Engineer: The target is a bacterial antibiotic biosynthesis monooxygenase, possibly one domain of it. The site is a helical patch on its surface, and the binder is a nanobody, numbered sequentially rather than by an antibody scheme.

Target sequence: MADEIAYAPGQVVTVFRSRVRPEAEAEFRALAVEMRAAAEAMPGFVDYKVYVAEDGERVSVIVFATAEHQRAWRDDPRHQEAQKAGRDRFYSAYSMQISTCTDAWSFGPR

Starting nanobody: QVQLQESGGGLVQAGGSLRLSCAASGNTRSLNLIGWYRQAPGKEREFVAAIFRSGITYYADSVKGRFTISRDNAKNTVYLQMNSLKPEDTAVYYCASMFLGYWGQGTQVTVSS

The predicted pose of the binder on its target:
Amino acid sequence: MADEIAYAPGQVVTVFRSRVRPEAEAEFRALAVEMRAAAEAMPGFVDYKVYVAEDGERVSVIVFATAEHQRAWRDDPRHQEAQKAGRDRFYSAYSMQISTCTDAWSFGPR
Amino acid sequence: QVQLQESGGGLVQAGGSLRLSCAASGNTRSLNLIGWYRQAPGKEREFVAAIFRSGITYYADSVKGRFTISRDNAKNTVYLQMNSLKPEDTAVYYCASMFLGYWGQGTQVTVSS
Repeated sequence: MADEIAYAPGQVVTVFRSRVRPEAEAEFRALAVEMRAAAEAMPGFVDYKVYVAEDGERVSVIVFATAEHQRAWRDDPRHQEAQKAGRDRFYSAYSMQISTCTDAWSFGPR
Repeated sequence: QVQLQESGGGLVQAGGSLRLSCAASGNTRSLNLIGWYRQAPGKEREFVAAIFRSGITYYADSVKGRFTISRDNAKNTVYLQMNSLKPEDTAVYYCASMFLGYWGQGTQVTVSS
């Protein structure tokens, strides 16, 4: 079997739900590309994927190998600046859940 | 540290064109995404356009088709070509390192009717 992404217990999973203000969409999309690239370069990065729900809500899922890795990303000054821009200008609504993976299974390629 | 300096602003008649420049100096290796913002009197600062080092671009709906952002990576300079200018485009234009939060001093663009 191809092992493209390995999910495992102990990983930290962040689920971020948001609705982007229409007037901010172009700026948001540009910044999101740079934020993804920065996150992918962080130690312990496992995976990042974005989904758009049928009602238009944006859901991002980012996975780090450990809580220490996730905290380093959370505390990165560049990430904090982008998060402030989001709270202040981009989002009309958002929520965040940060969880530690207790169990993981997978089948098939992603 | 990064320094951004705008130039090229001025007074122009409606329908005219201007080209703004944003010269970057300092630790420019960290500059991937550079954007232009503008602020008219009494209004909040708004996004205009952005460009990655790769050349990929983004535009606000209000300027799409009229403004073109480009960059010369060798000169560490980003340009905003503004065509078909309208009085509504009157503002102070700022360039910014969007990810790092560095801003230039701004350059005034005034479009007369």

How do they meet?

Analyst: Every structure and binding effect here comes from computation, not measurement. The binder's Leu33 in CDR1, and Phe52 and Tyr58 in CDR2, surround target Ala30. Framework Tyr37 hydrogen-bonds to target Glu27, while framework Phe47 rests against target Ala26 and Glu27. In CDR3, Phe99 lies across target Leu31, Glu34, Met35, Ala38 and Arg78. Each mutant is compared with the parent sequence, the best design so far.

Engineer: If the binder carried histidine in place of Tyr58, would its binding get stronger?

Analyst: No, it is predicted to weaken sharply instead. Tyrosine lies against target Arg29 and Ala30, whereas the mutant has no reliable placement. A smaller, more polar ring may cover that surface poorly.

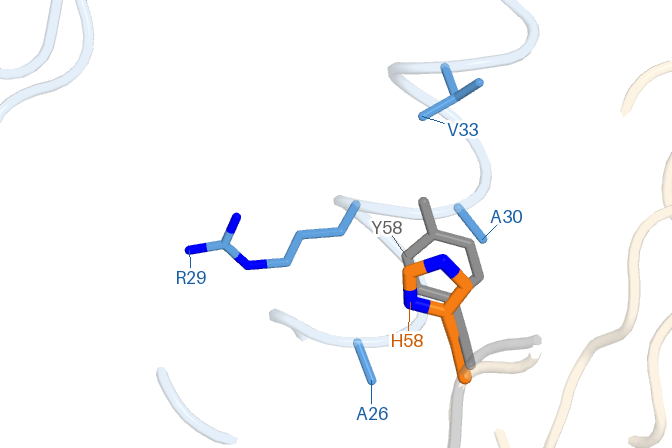
Histidine (orange) in place of Tyr58 (gray), with target Arg29, Ala30 and their neighbours in blue. Here and below, any dashes link polar atoms that lie close in one sampled model; the text goes by what most predictions agree on, which may be fewer bonds.

Engineer: Does tryptophan in place of Tyr58 make this a better binder?

Analyst: No, a far worse one in the predictions. No dependable binding arrangement emerges, so an aromatic ring alone seems insufficient against target Arg29 and Ala30.

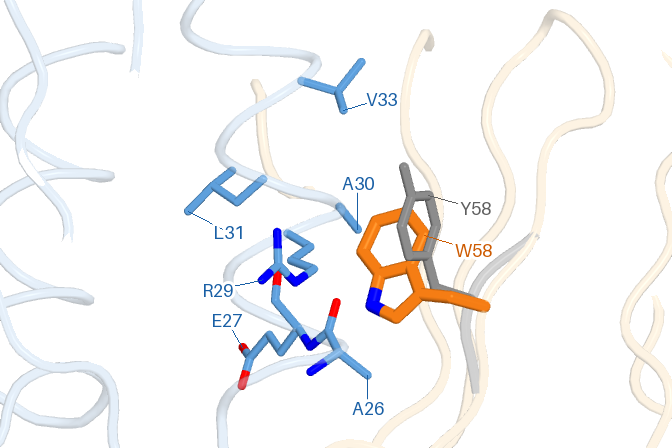
Tryptophan in place of Tyr58, overlaid on the parent's pose, with target Arg29 and Ala30.

Engineer: In CDR3, does tyrosine in place of Phe99 help or hurt?

Analyst: It hurts predicted binding badly. The mutant's position becomes uncertain. The added hydroxyl may be hard to accommodate where phenylalanine meets the target's nonpolar Leu31, Met35 and Ala38.

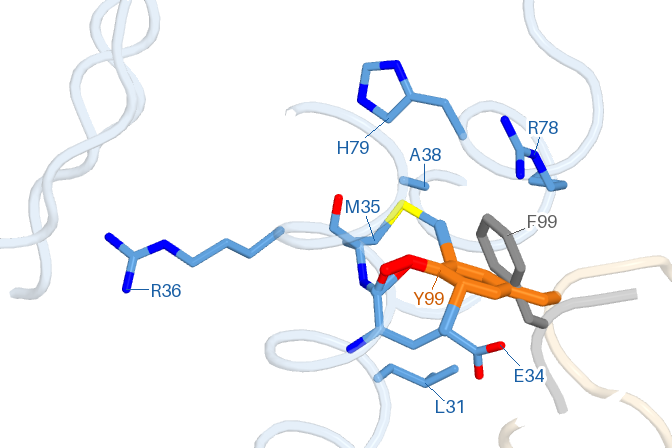
Tyrosine in place of Phe99, with target Leu31, Met35, Ala38 and Arg78.

Engineer: What's glycine in place of the binder's Leu33 likely to do to binding?

Analyst: Likely nothing, as modelled, so the parent sequence stays. Leucine's packing against target Ala30, Leu31 and Glu34 gives way to a hydrogen bond from the glycine backbone to Glu34, which may offset the loss.

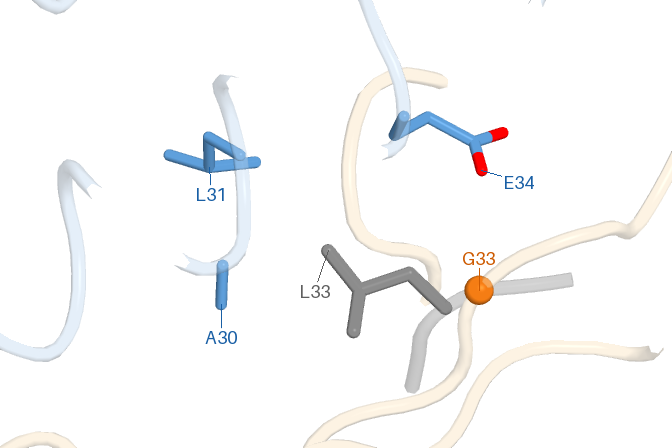
Glycine in place of Leu33, with target Ala30, Leu31 and Glu34.

Engineer: Rate lysine in place of Tyr58 as a modification to the binder.

Analyst: Very harmful, the predictions suggest. The mutant finds no convincing fit. Lysine removes the ring and puts positive charge near target Arg29, which could repel it.

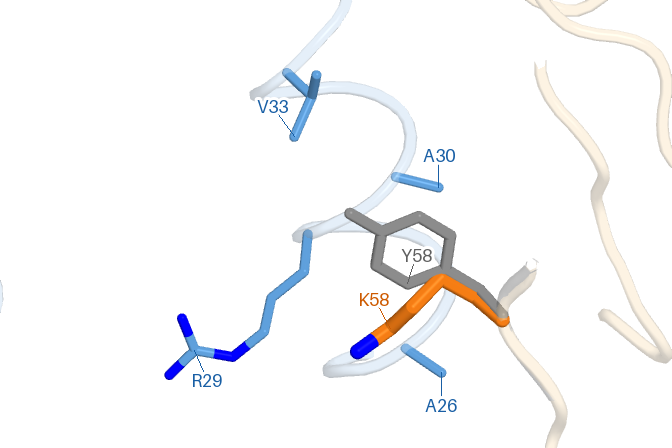
Lysine in place of Tyr58, overlaid on the parent's pose, with target Arg29 and Ala30.

Engineer: Is leucine in place of Tyr58 likely to be harmful to binding?

Analyst: Yes, a large loss is expected, with no trustworthy pose. Leucine is hydrophobic but lacks the flat face that tyrosine can offer target Arg29 and Ala30.

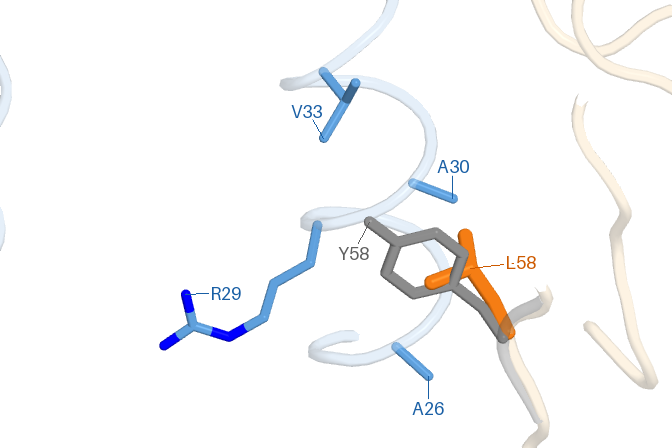
Leucine in place of Tyr58, overlaid on the parent's pose, with target Arg29 and Ala30.

Engineer: If CDR1 carried tyrosine in place of Asn32, would binding get stronger?

Analyst: No, computed binding weakens greatly. Asparagine only grazes target Glu34, yet the mutant cannot be placed reliably. That light contact does not explain so large a loss.

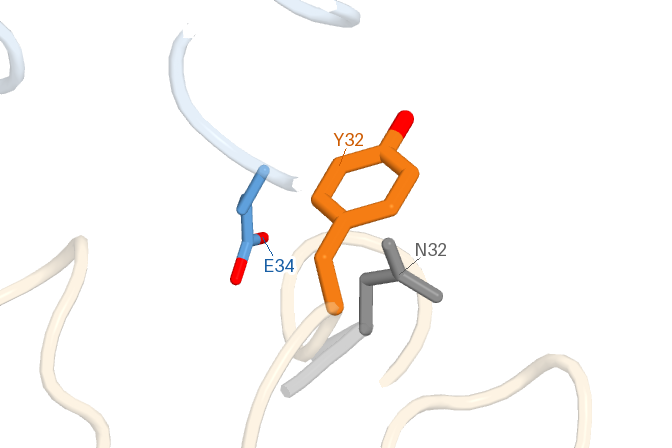
Tyrosine in place of Asn32, overlaid on the parent's pose, with target Glu34.

Engineer: Does arginine in place of Phe99 make this a better binder?

Analyst: No, a much worse one, as modelled, with no settled pose. A positive charge probably suits neither the target's nonpolar Leu31 and Met35 nor its Arg78, which phenylalanine touches.

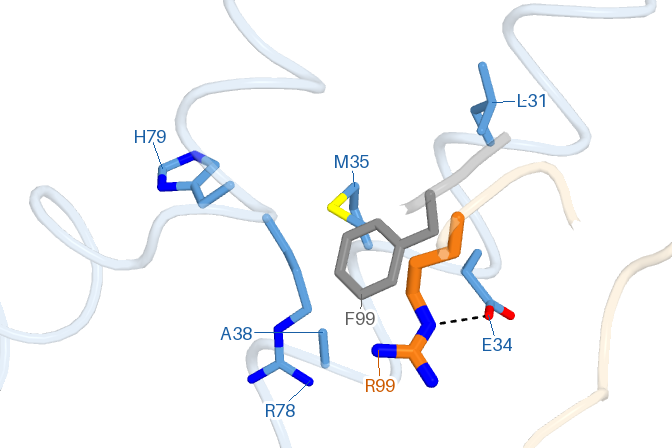
Arginine in place of Phe99, with target Leu31, Glu34, Met35 and Arg78.

Engineer: Does methionine in place of Tyr58 help or hurt?

Analyst: It hurts severely in the predictions, leaving the binder's placement unresolved. A flexible chain apparently cannot stand in for tyrosine's particular shape and chemistry against target Arg29 and Ala30.

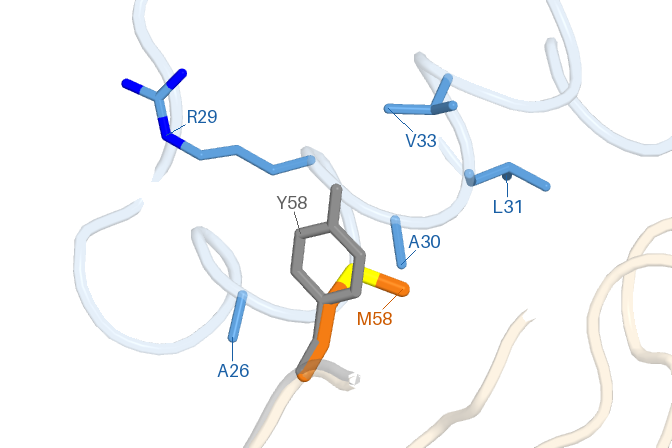
Methionine in place of Tyr58, overlaid on the parent's pose, with target Arg29 and Ala30.

Engineer: What's isoleucine in place of Ser30, in CDR1, likely to do to binding?

Analyst: Likely enhance it, by the predictions, and this mutant becomes the parent sequence. Neither residue holds a lasting contact with the target, so contacts do not explain the gain. The branched side chain might influence the loop's shape.

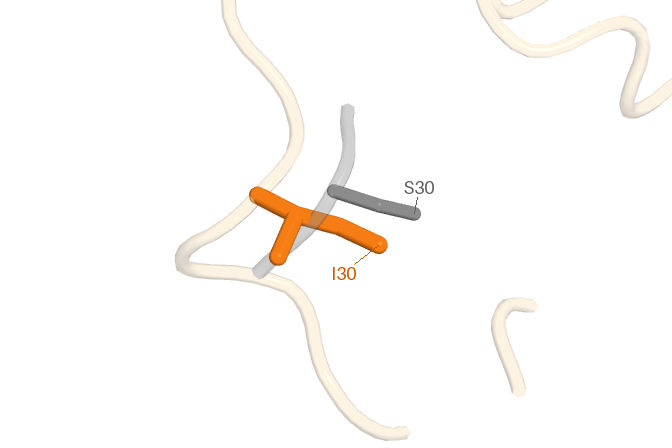
Isoleucine in place of Ser30, with no target residue close enough to draw.

Engineer: On this new parent sequence, rate arginine in place of Phe99.

Analyst: Very harmful to predicted binding again. Phenylalanine here lies against target Glu34, Met35, Ala38 and Arg78, while arginine yields no credible arrangement. Repulsion from Arg78 remains a possible cause.

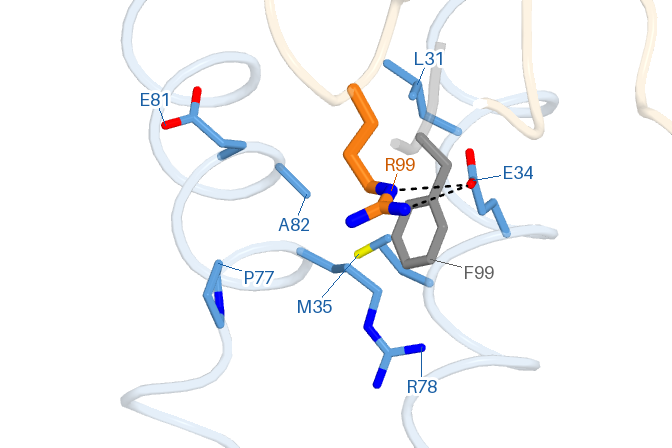
Arginine in place of Phe99, with target Glu34, Met35, Arg78 and Glu81.

Engineer: Is glycine in place of Phe99 likely to be harmful?

Analyst: No, it is predicted to be beneficial, and it joins Ile30 in the parent sequence. Glycine gives up the ring's packing and merely brushes target Leu31, Arg78 and Glu81. Binder Met98 also stops packing against Leu31. Lost contacts cannot explain a gain, but the loop may settle more easily without a bulky side chain, which would also fit the tyrosine and arginine results.

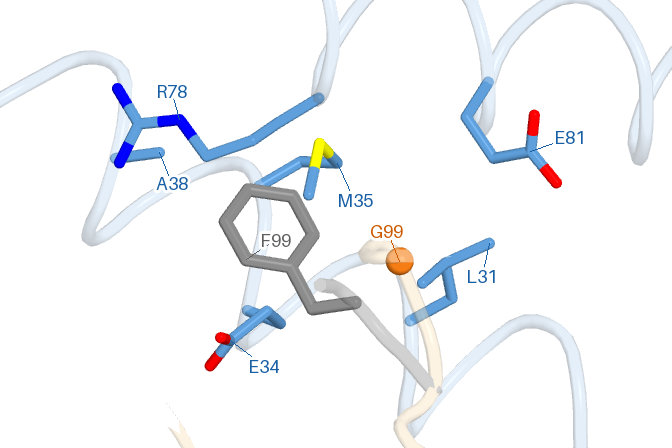
Glycine in place of Phe99, with target Leu31, Arg78 and Glu81.

Engineer: If CDR1 carried methionine in place of Ile34, would binding get stronger?

Analyst: No, modelled binding stays about the same, and the replacement is not kept. Neither side chain steadily touches the target. Binder Met98 regains its packing against target Leu31, without evident benefit.

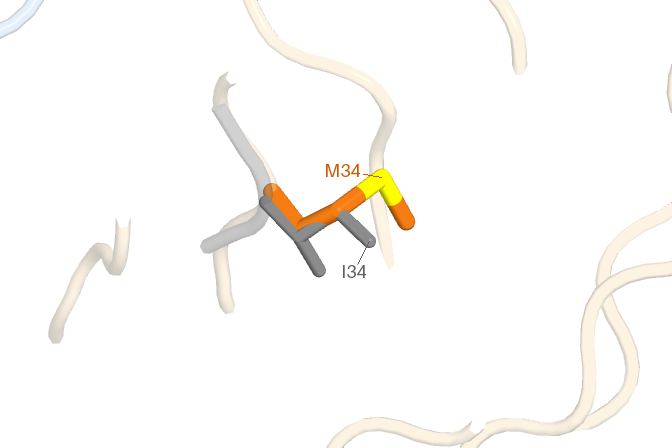
Methionine in place of Ile34, with no target residue near enough to show.

Engineer: Does aspartate in place of Ser54, in CDR2, make this a better binder?

Analyst: Yes, in the predictions it does, and the parent sequence takes it on. Neither residue keeps a contact with the target, so the cause is unclear. An effect on the loop's turn or a longer-range charge attraction is possible.

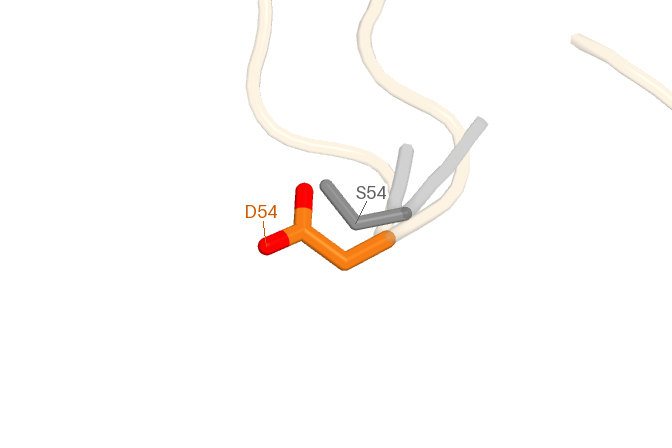
Aspartate in place of Ser54, with no target residue within drawing range.

Engineer: Does methionine in place of Phe52 help or hurt?

Analyst: It hurts computed binding. The ring covers target Ala30, Val33 and Glu34, but methionine keeps only Val33, and Leu100 in CDR3 loses its packing against target Arg78. A broad ring may help seat the whole binder.

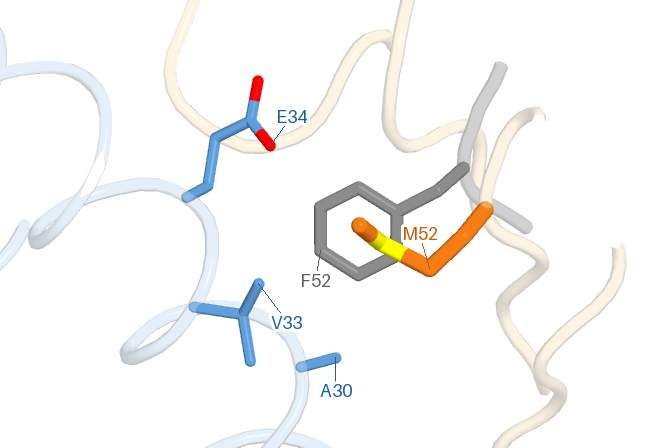
Methionine in place of Phe52, with target Ala30, Val33 and Glu34.

Engineer: What's tyrosine in place of Phe52 likely to do to binding?

Analyst: Likely diminish it greatly, as modelled. Tyrosine still lies against target Val33 and Glu34 and adds hydrogen bonds to the backbone of Ala30 and Glu34, but loses the packing on Ala30. Those bonds may not repay the cost of burying a hydroxyl against the helix.

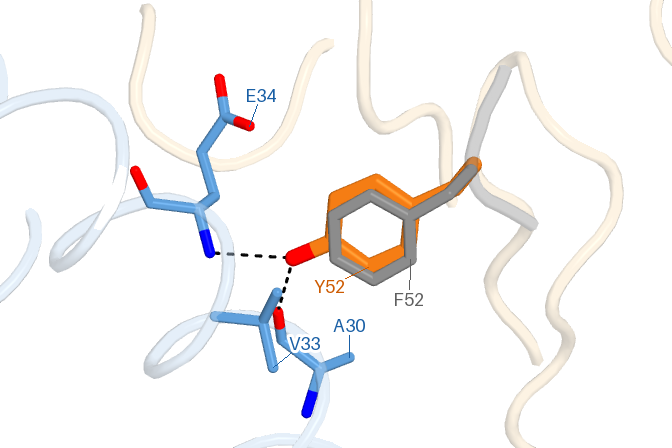
Tyrosine in place of Phe52, with target Ala30, Val33 and Glu34.

Engineer: Rate valine in place of Phe52 as a modification.

Analyst: Harmful, going by the predictions. Valine scarcely reaches target Val33, and binder Leu100 again loses its packing against target Arg78. Valine seems too short to span the surface that phenylalanine covers.

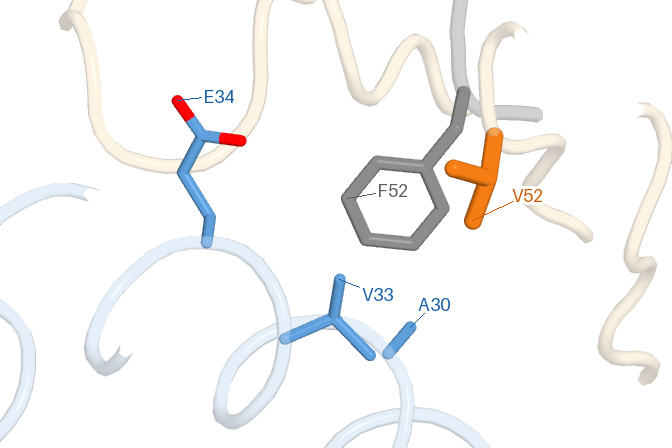
Valine in place of Phe52, with target Ala30, Val33 and Glu34.

Engineer: Is alanine in place of the binder's Leu33 likely to be harmful?

Analyst: Yes, a large loss is predicted. Leucine meets target Ala30 and Glu34, while alanine keeps only Glu34. Size alone cannot be the reason, since glycine is neutral in the starting design. Glycine's backbone hydrogen bond, or the different parent sequence, may account for the contrast.

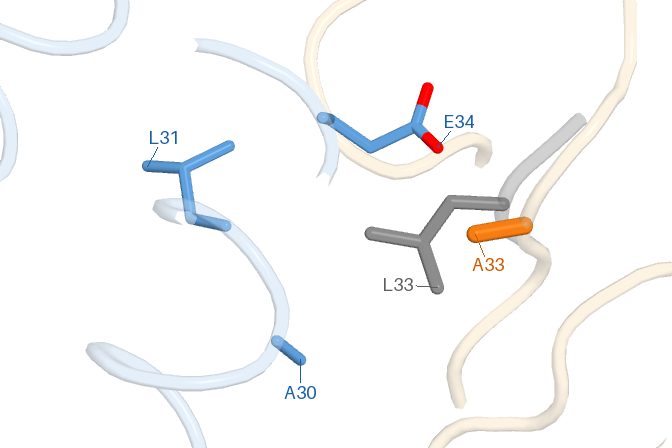
Alanine in place of Leu33, with target Ala30, Leu31 and Glu34.

Engineer: If CDR3 carried glycine in place of Met98, would binding get stronger?

Analyst: No, it is expected to weaken instead. Methionine lightly touches target Glu27, Ala30, Leu31 and Glu34, whereas glycine skims only Leu31 and Glu34. Those faint contacts may matter, or another glycine beside Gly99 may leave the loop too flexible.

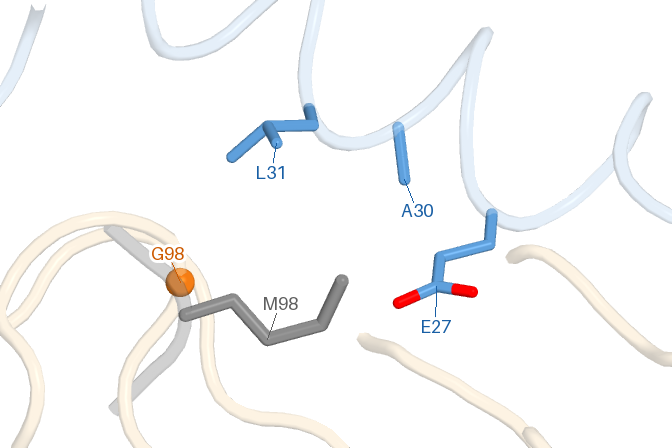
Glycine in place of Met98, with target Glu27, Ala30 and Leu31.

Engineer: Which design comes out best overall?

Analyst: The one with isoleucine in place of Ser30, aspartate in place of Ser54 and glycine in place of Phe99. It is predicted to bind far better than the starting nanobody, and its interface is modelled with confidence.

Final sequence: QVQLQESGGGLVQAGGSLRLSCAASGNTRILNLIGWYRQAPGKEREFVAAIFRDGITYYADSVKGRFTISRDNAKNTVYLQMNSLKPEDTAVYYCASMGLGYWGQGTQVTVSS

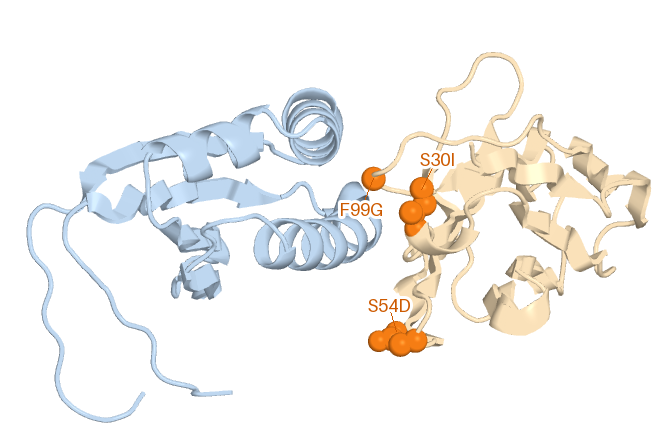
The final complex, with the target pale blue, the binder pale orange and the changed side chains as orange spheres.

Engineer: What does this target want from a binder?

Analyst: The predictions favor hydrophobic and aromatic cover around target Ala30, supplied by the binder's Leu33, Phe52 and Tyr58, with Phe47 against target Ala26 and Glu27. Hydrogen-bond donors flank that patch: binder Tyr37 pairs with target Glu27, and binder Asn32 with target Glu34. Binder Leu100 rests against target Arg78. The predictions also favor glycine at binder position 99 and, away from direct contact, isoleucine at 30 and aspartate at 54.

On the binder, they favor keeping tyrosine at 58, phenylalanine at 52 and methionine at 98, and avoiding alanine at 33, arginine at 99, and tyrosine at 32, 52 or 99.